Designing a minibinder against a YceI family protein from the Terrabacteria group

Target sequence: MSVEGIWDLSISTPIGRIKAVIDLRREGGVLTGLAHGAGEEVPLGDVVLDSDRLTWHQAITKPLRLNLAFDVTVEGDTMKGTSKAGRLPASKVTGERRAVRAAAER

Starting binder sequence: DEEDEIDEEALARLDDEDLEQLLLLVIANFHEDSINSNSRKEKRRYFRRAVRIARKFSKRVLRRILRRMKGSNSSLRRFLEAILEEIE

Predicted structure:
């Protein structure tokens, strides 16, 4: 199963839907990722793929300090699952992988 | 639309600190998306969504967030101030 790519995430919190973008990569067989935001790229923590289950941690430092734990199931170019931040209720997560363009192969 | 449905029962189970964190997380996300938008129409939409959500919270919660940002001249702080003024 291939999970590499840029994923657009939708996180349904108890009060509103927020967006996130992650970039999953495999380098030398090692699965890693980056979170995009605020003009920076921040490494994802503990990226693990077990069958179709994908988990990782994501730290937010601005405007507040939070660690988000994501636990999703991947099917094709979609993912669905949960995100947990501290004591807040778990949020529903959905994600869609961006299409790969031929120009990116250069 | 139904994009930002508010789960009031979930909110009732949270203490003030958790409510502040949740509100700030969502509003900061809307503010970032607003900044990255090239459309004045989209920027207004993000603001309206933020105001609609903020109306469900005590003004005390918003004021506490702003006090923690005292001395900051950030764009986010100004976004929050505008929201508070709109709901007063």
């Amino acid at each position: 199963m291939s999970v590499e790519g840029i994923w657009d995430l939708s996180i349904s919190t108890p009060i509103g839907r927020i967006k996130a973008v992650i970039d999953l990569r495999r380098e030398g067989g090692v699965l890693t990722g980056l979170a995009h935001g605020a003009g920076e790229e921040v490494p994802l923590g503990d990226v693990v793929l077990d069958s179709d289950r994908l988990t990782w941690h994501q730290a937010i430092t601005k405007p507040l300090r939070l660690n988000l734990a994501f636990d999703v199931t991947v099917e094709g170019d979609t993912m669905k699952g949960t995100s947990k931040a501290g004591r807040l209720p778990a949020s529903k997560v959905t994600g869609e992988r961006r299409a790969v363009r031929a120009a990116a192969e250069r | 639309d139904e994009e930002d449905e508010i789960d009031e029962e979930a909110l009732a189970r949270l203490d003030d600190e958790d409510l502040e964190q949740l509100l700030l997380l969502v509003i900061a996300n809307f503010h970032e998306d607003s900044i990255n938008s090239n459309s004045r129409k989209e920027k207004r939409r993000y603001f309206r969504r933020a105001v609609r959500i903020a109306r469900k919270f005590s003004k005390r919660v918003l004021r506490r967030i702003l006090r923690r940002m005292k001395g900051s001249n950030s764009s986010l702080r100004r976004f929050l101030e505008a929201i508070l003024e709109e709901i007063e």

Every structure and every effect on binding described here is computed by a model, and none is measured.

What happens when E5K reverses a charge in the binder's opening loop? Prediction: the replacement is harmless but brings no gain, so the starting design remains the baseline, the best design so far. Glutamate and lysine alike only graze the target's T13 to G16 stretch, which probably leaves the charge little to act on. Elsewhere, binder Q21 comes to rest against target L64.

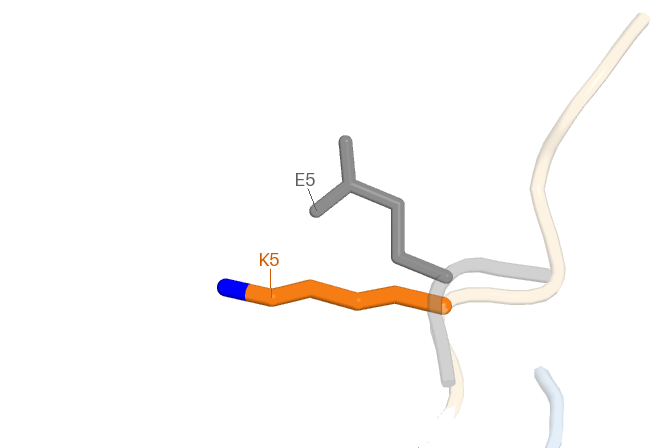
E5K is shown with no target residue near enough to draw, in a scheme where old side chains are gray, new ones orange and target residues blue. Only one of the repeated predictions is pictured each time, with dashes for its possible hydrogen bonds; the description keeps to bonds found in a majority of the models.

How does the same reversal fare two residues earlier, as E3K? Prediction: computed binding goes down sharply. The binder's glutamate lies at the fringe of target R17, whereas the lysine finds no lasting contact. Binder D4 stops packing on target G16, and both D4 and binder R49 lose their hydrogen bonds to the R17 backbone. A positive charge near the arginine may push this loop away.

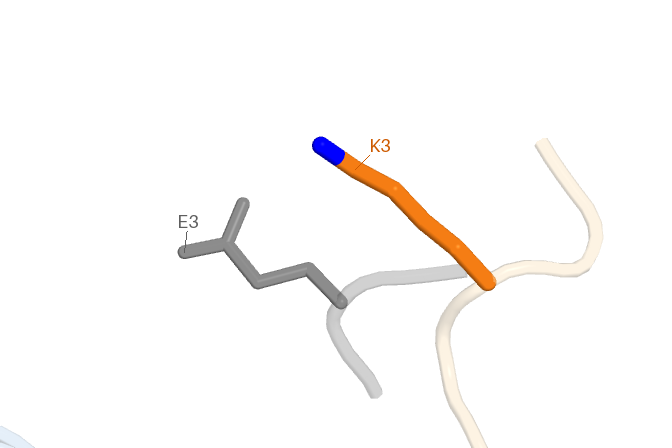
E3K is shown with the old binder laid onto the new pose and no target residue near enough to draw.

What does D18G, in the binder's second helix, do? Prediction: the candidate is less likely to bind, by the model. The aspartate packs against target R87 and L88 and forms a salt bridge with R87, while glycine hardly reaches either. Binder L14 also leaves target P89, and binder D4 loses its hydrogen bond to target R17. Lost packing, lost charge and glycine's tendency to loosen a helix could each contribute.

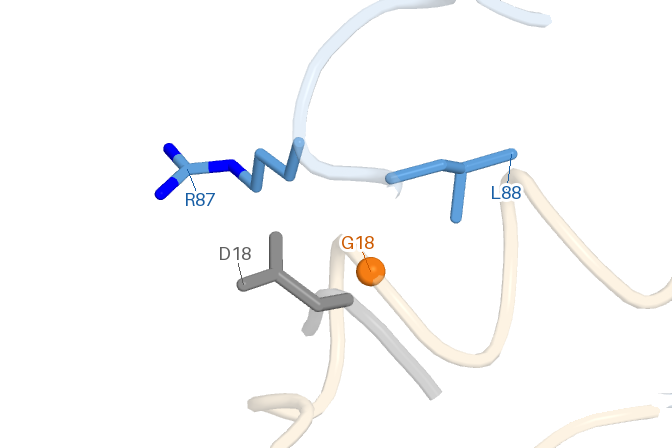
D18G is shown with target R87 and L88.

What comes of R49L, in the binder's third helix? Prediction: it is very harmful, and the model cannot place the binder with confidence. The arginine hydrogen-bonds to the backbone of target R17. Leucine is shorter and has no side-chain donor, so it plausibly gives up an anchor, though there are no reliable new contacts to inspect.

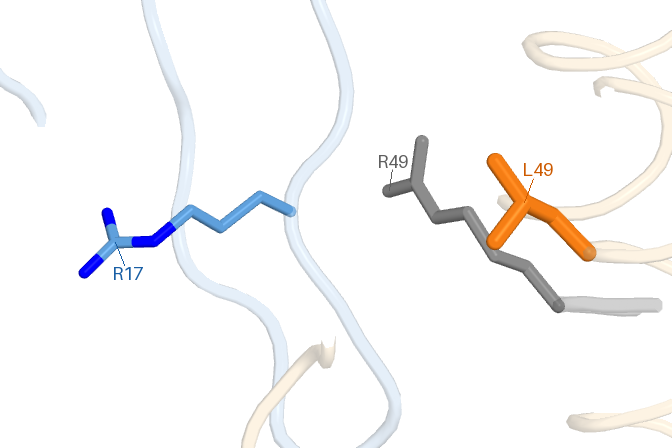
R49L is shown with target R17.

How does L24G, in the second helix, turn out? Prediction: computed binding goes down. The binder's leucine lies against target P63 and L64, and glycine merely brushes P63. Other contacts rearrange, with binder Q21 reaching target L66 and binder L25 reaching target I60, while binder V26 leaves target T13. The gains apparently do not make up for uncovering this hydrophobic loop.

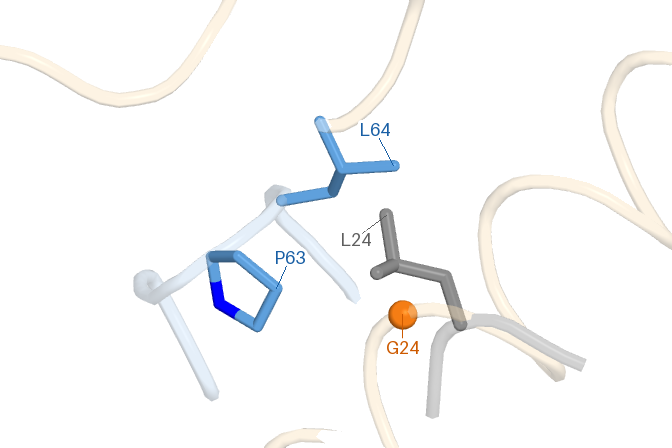
L24G is shown with target P63 and L64.

What about histidine in the binder's opening loop, E3H? Prediction: the replacement is harmful. Histidine packs on target R17, which the glutamate only skims, and binder R68 meets target L64. However, binder R49 loses its hydrogen bond to R17, and binder L14 and D18 come away from target P89 and L88, respectively. Like lysine, histidine removes a negative charge near the arginine, which may matter more than the added contact.

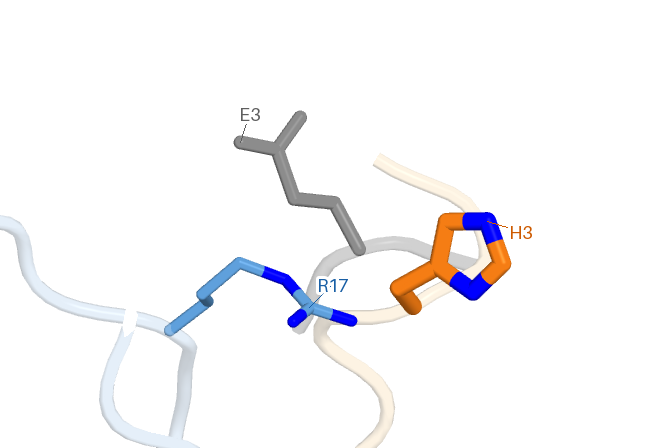
E3H is shown with target R17.

What happens when L11W, Q21K and N29D arrive together? Prediction: the candidate is far less likely to bind, and no dependable bound arrangement emerges. In the baseline, binder L11 in the first helix rests on target I15. In the second helix, Q21 lies at the edge of target L64 and L66, and N29 packs on target I18 and hydrogen-bonds to the target's K19 backbone. Added bulk or either new charge could be responsible, and this candidate cannot separate them.

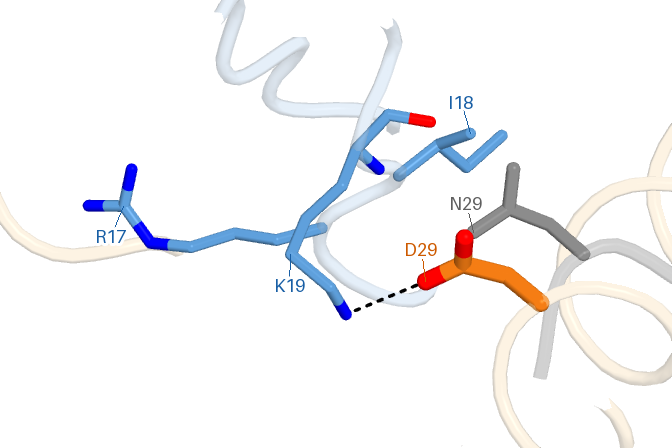
N29D is shown with target R17, I18 and K19.

What does the single replacement N29M do? Prediction: it is harmless, and the baseline stays. Methionine keeps the packing on target I18 but cannot make the asparagine's hydrogen bond to target K19, and binder L25 slips off I18. That hydrogen bond therefore seems dispensable, at least when a flexible hydrophobic side chain fills the spot.

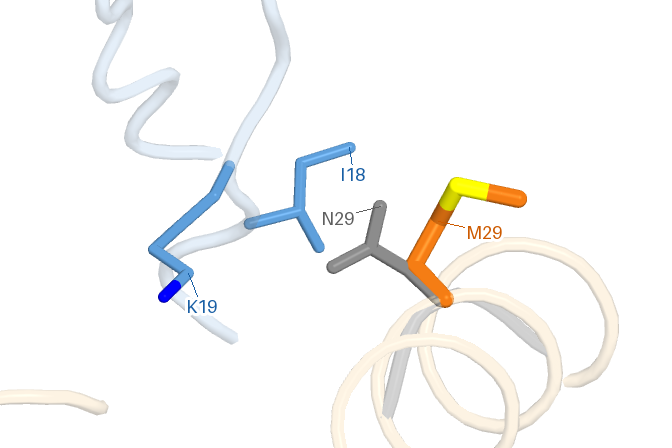
N29M is shown with target I18 and K19.

How does the combination of E3D, A28M and I53A fare? Prediction: it is helpful, and this candidate becomes the baseline. The binder's position 3 stays acidic and still only skims target R17. Position 28, in the second helix, packs on target P63 before and after, as position 53, in the third, does on target I15. Binder L14 loses target P89. These contacts do not explain the gain, and no single replacement can take the credit.

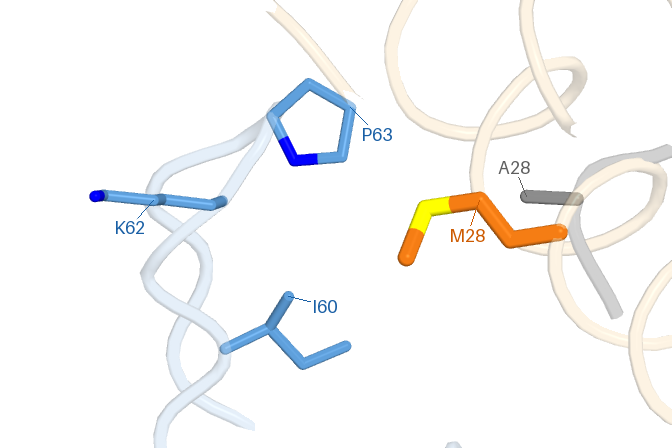
A28M is shown with target I60, K62 and P63.

With those replacements in place, what is the effect of L24F? Prediction: computed binding falls steeply. Phenylalanine packs on target P63 and L64 just as the binder's leucine does, yet distant contacts break. Binder D4 loses target G16 and R17, and binder D15 loses its salt bridge with target R87. The rigid ring may seat the helix differently. Since glycine also does poorly, this position seems to suit a medium-sized hydrophobic side chain.

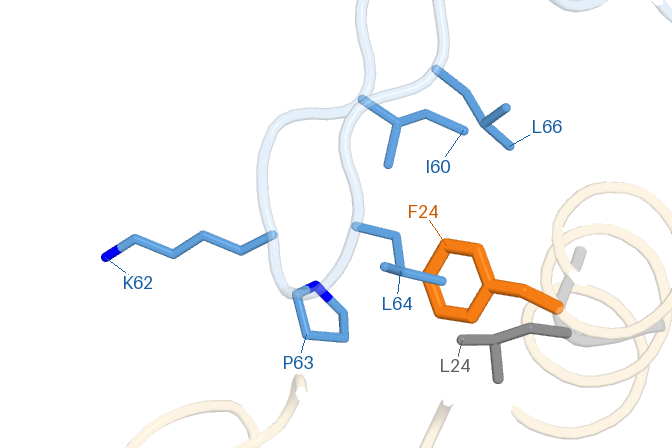
L24F is shown with target I60, K62, P63, L64 and L66.

What follows from V26W, further along the same helix? Prediction: the replacement is strongly harmful, leaving the model unsure where the binder sits. The binder's valine nestles among target T13, I15 and I18. Tryptophan is also hydrophobic but is much larger, and probably does not fit between the helix and these residues.

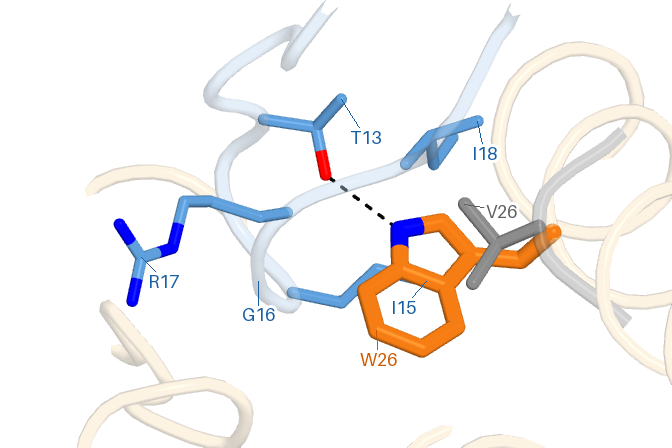
V26W is shown with target T13, I15, G16, R17 and I18.

What does D18L do to the binder? Prediction: the candidate is more likely to bind, by the model, and becomes the baseline. Leucine gives up the salt bridge with target R87 but still packs on R87 and L88. Binder R68 gains a hydrogen bond to the backbone of target P63, while binder L14 and L25 lose target L88 and I18, respectively. Set beside D18G, this suggests that filling the space matters more than pairing the charge. Leucine suits both L88 and the hydrocarbon stem of the arginine, and it also favors a helix.

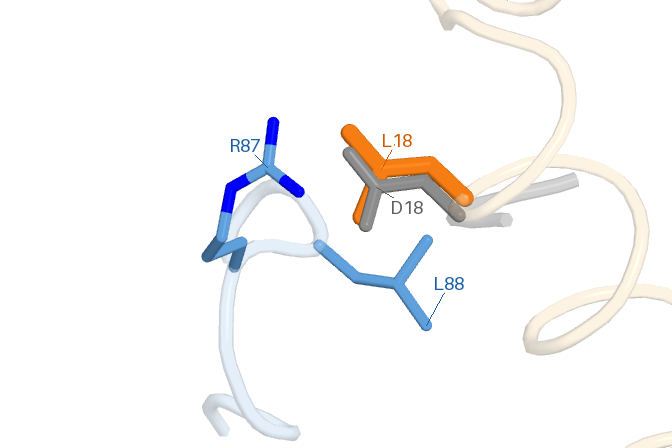
D18L is shown with target R87 and L88.

How do L14I, L23F and F30L work out together? Prediction: computed binding drops a long way. The binder's loop residue 14 moves from target P89 to L88. In the second helix, position 23 still hardly meets target I15, and position 30 loses its faint contact with target R17 and I18. The binder shifts as a whole: its Q21 hydrogen-bonds to the backbone of target R65, and its L25 reaches target I18 and I60. Binder D3, which in the current baseline holds target R17 through packing, a salt bridge and a backbone hydrogen bond, lets go. Which replacement drives the shift is unknown.

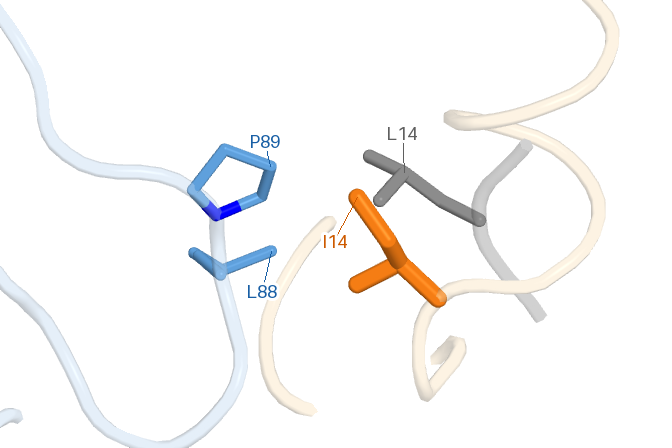
L14I is shown with target L88 and P89.

What about phenylalanine at the binder's position 26, V26F? Prediction: it is very harmful. The ring keeps the valine's contacts with target I15 and I18 but trades T13 for G16. Binder D3 stops packing on target R17, and binder R49 and R68 lose their hydrogen bonds to target R17 and P63, respectively. As with tryptophan, the likely cause is too much bulk in a tight space.

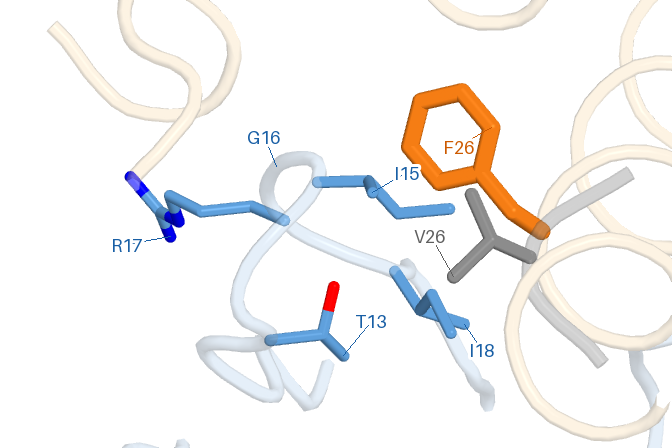
V26F is shown with target T13, I15, G16, R17 and I18.

What does E5K do on the current baseline? Prediction: it is again harmless, with no gain, and is not kept. The binder's glutamate lies loosely by target P14 and G16, and the lysine just as loosely along T13 to G16. This peripheral position appears to accept either charge.

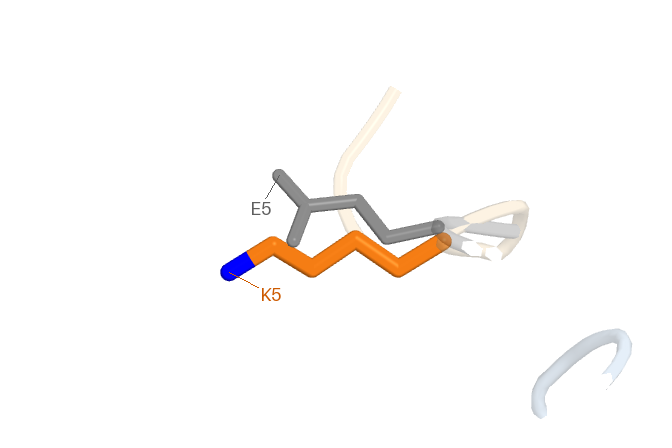
E5K is shown with no target residue near enough to draw.

How does D33Q, in the binder's second helix, fare? Prediction: computed binding goes up, and the replacement joins the baseline. The aspartate scarcely reaches target K19, whereas glutamine hydrogen-bonds to its backbone. Binder Y46 loses its own hydrogen bond to K19. An acid might seem the natural partner for a lysine, but glutamine is longer and can donate as well as accept hydrogen bonds, which probably suits the exposed edge of this strand.

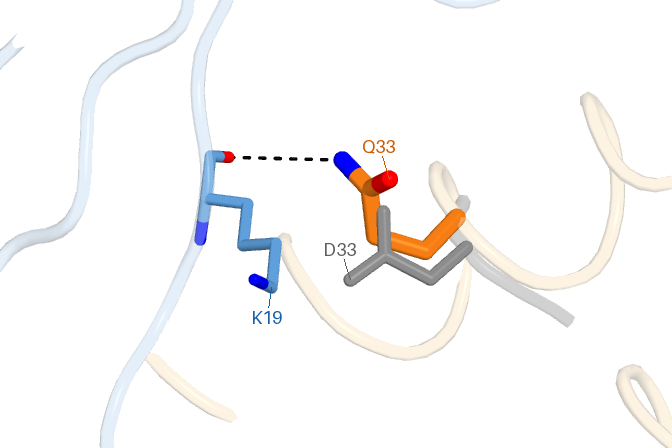
D33Q is shown with target K19.

What is the effect of R49E, in the third helix? Prediction: the candidate is much less likely to bind, by the model. The binder's arginine hydrogen-bonds to the backbone of target R17, while glutamate holds no stable contact. Binder D3 loses its packing and backbone bond with R17, and binder Q33 now packs on target K19 without a hydrogen bond. Neither leucine nor glutamate can stand in, which suggests that the site needs a long donor for the target's backbone.

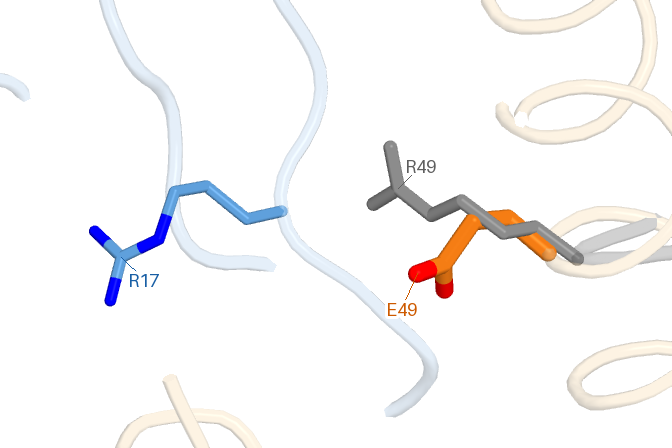
R49E is shown with target R17.

What happens with E2Q, near the binder's N terminus? Prediction: computed binding stays about level, and the baseline is unchanged. Both side chains remain on the outskirts of target R17, so the charge here seems to matter little.

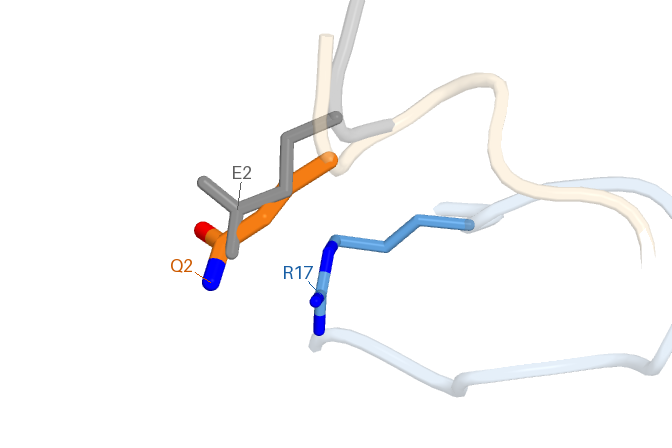
E2Q is shown with target R17.

The best design carries E3D, D18L, A28M, D33Q and I53A. The model is confident of its interface and finds it far more likely to bind than the starting design.

Final binder sequence: DEDDEIDEEALARLDDELLEQLLLLVIMNFHEQSINSNSRKEKRRYFRRAVRAARKFSKRVLRRILRRMKGSNSSLRRFLEAILEEIE

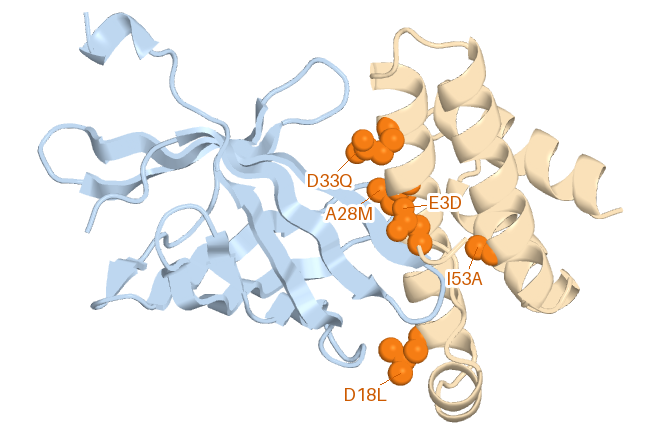
The final complex is shown with the target in pale blue, the binder in pale orange and the side chains that differ from the start as orange spheres.

The predictions favor a binder whose second helix covers the target's hydrophobic patches with side chains of fitting size. That means a compact valine at binder position 26 against target T13, I15 and I18, leucine at 24 against target P63 and L64, and leucine at 18 against target R87 and L88. Binder L22 and L25 extend this surface, although neither is varied here.

Along the target's R17 to K19 strand, the predictions favor backbone hydrogen bonds from binder R49 and Q33, with an acidic residue at binder position 3 beside target R17. Binder positions 2 and 5 tolerate the charge changes tried, and position 29 accepts methionine. The changes the predictions weigh against are aromatic rings at binder positions 24 and 26, glycine at 18 and 24, lysine or histidine at 3, and loss of the arginine at 49.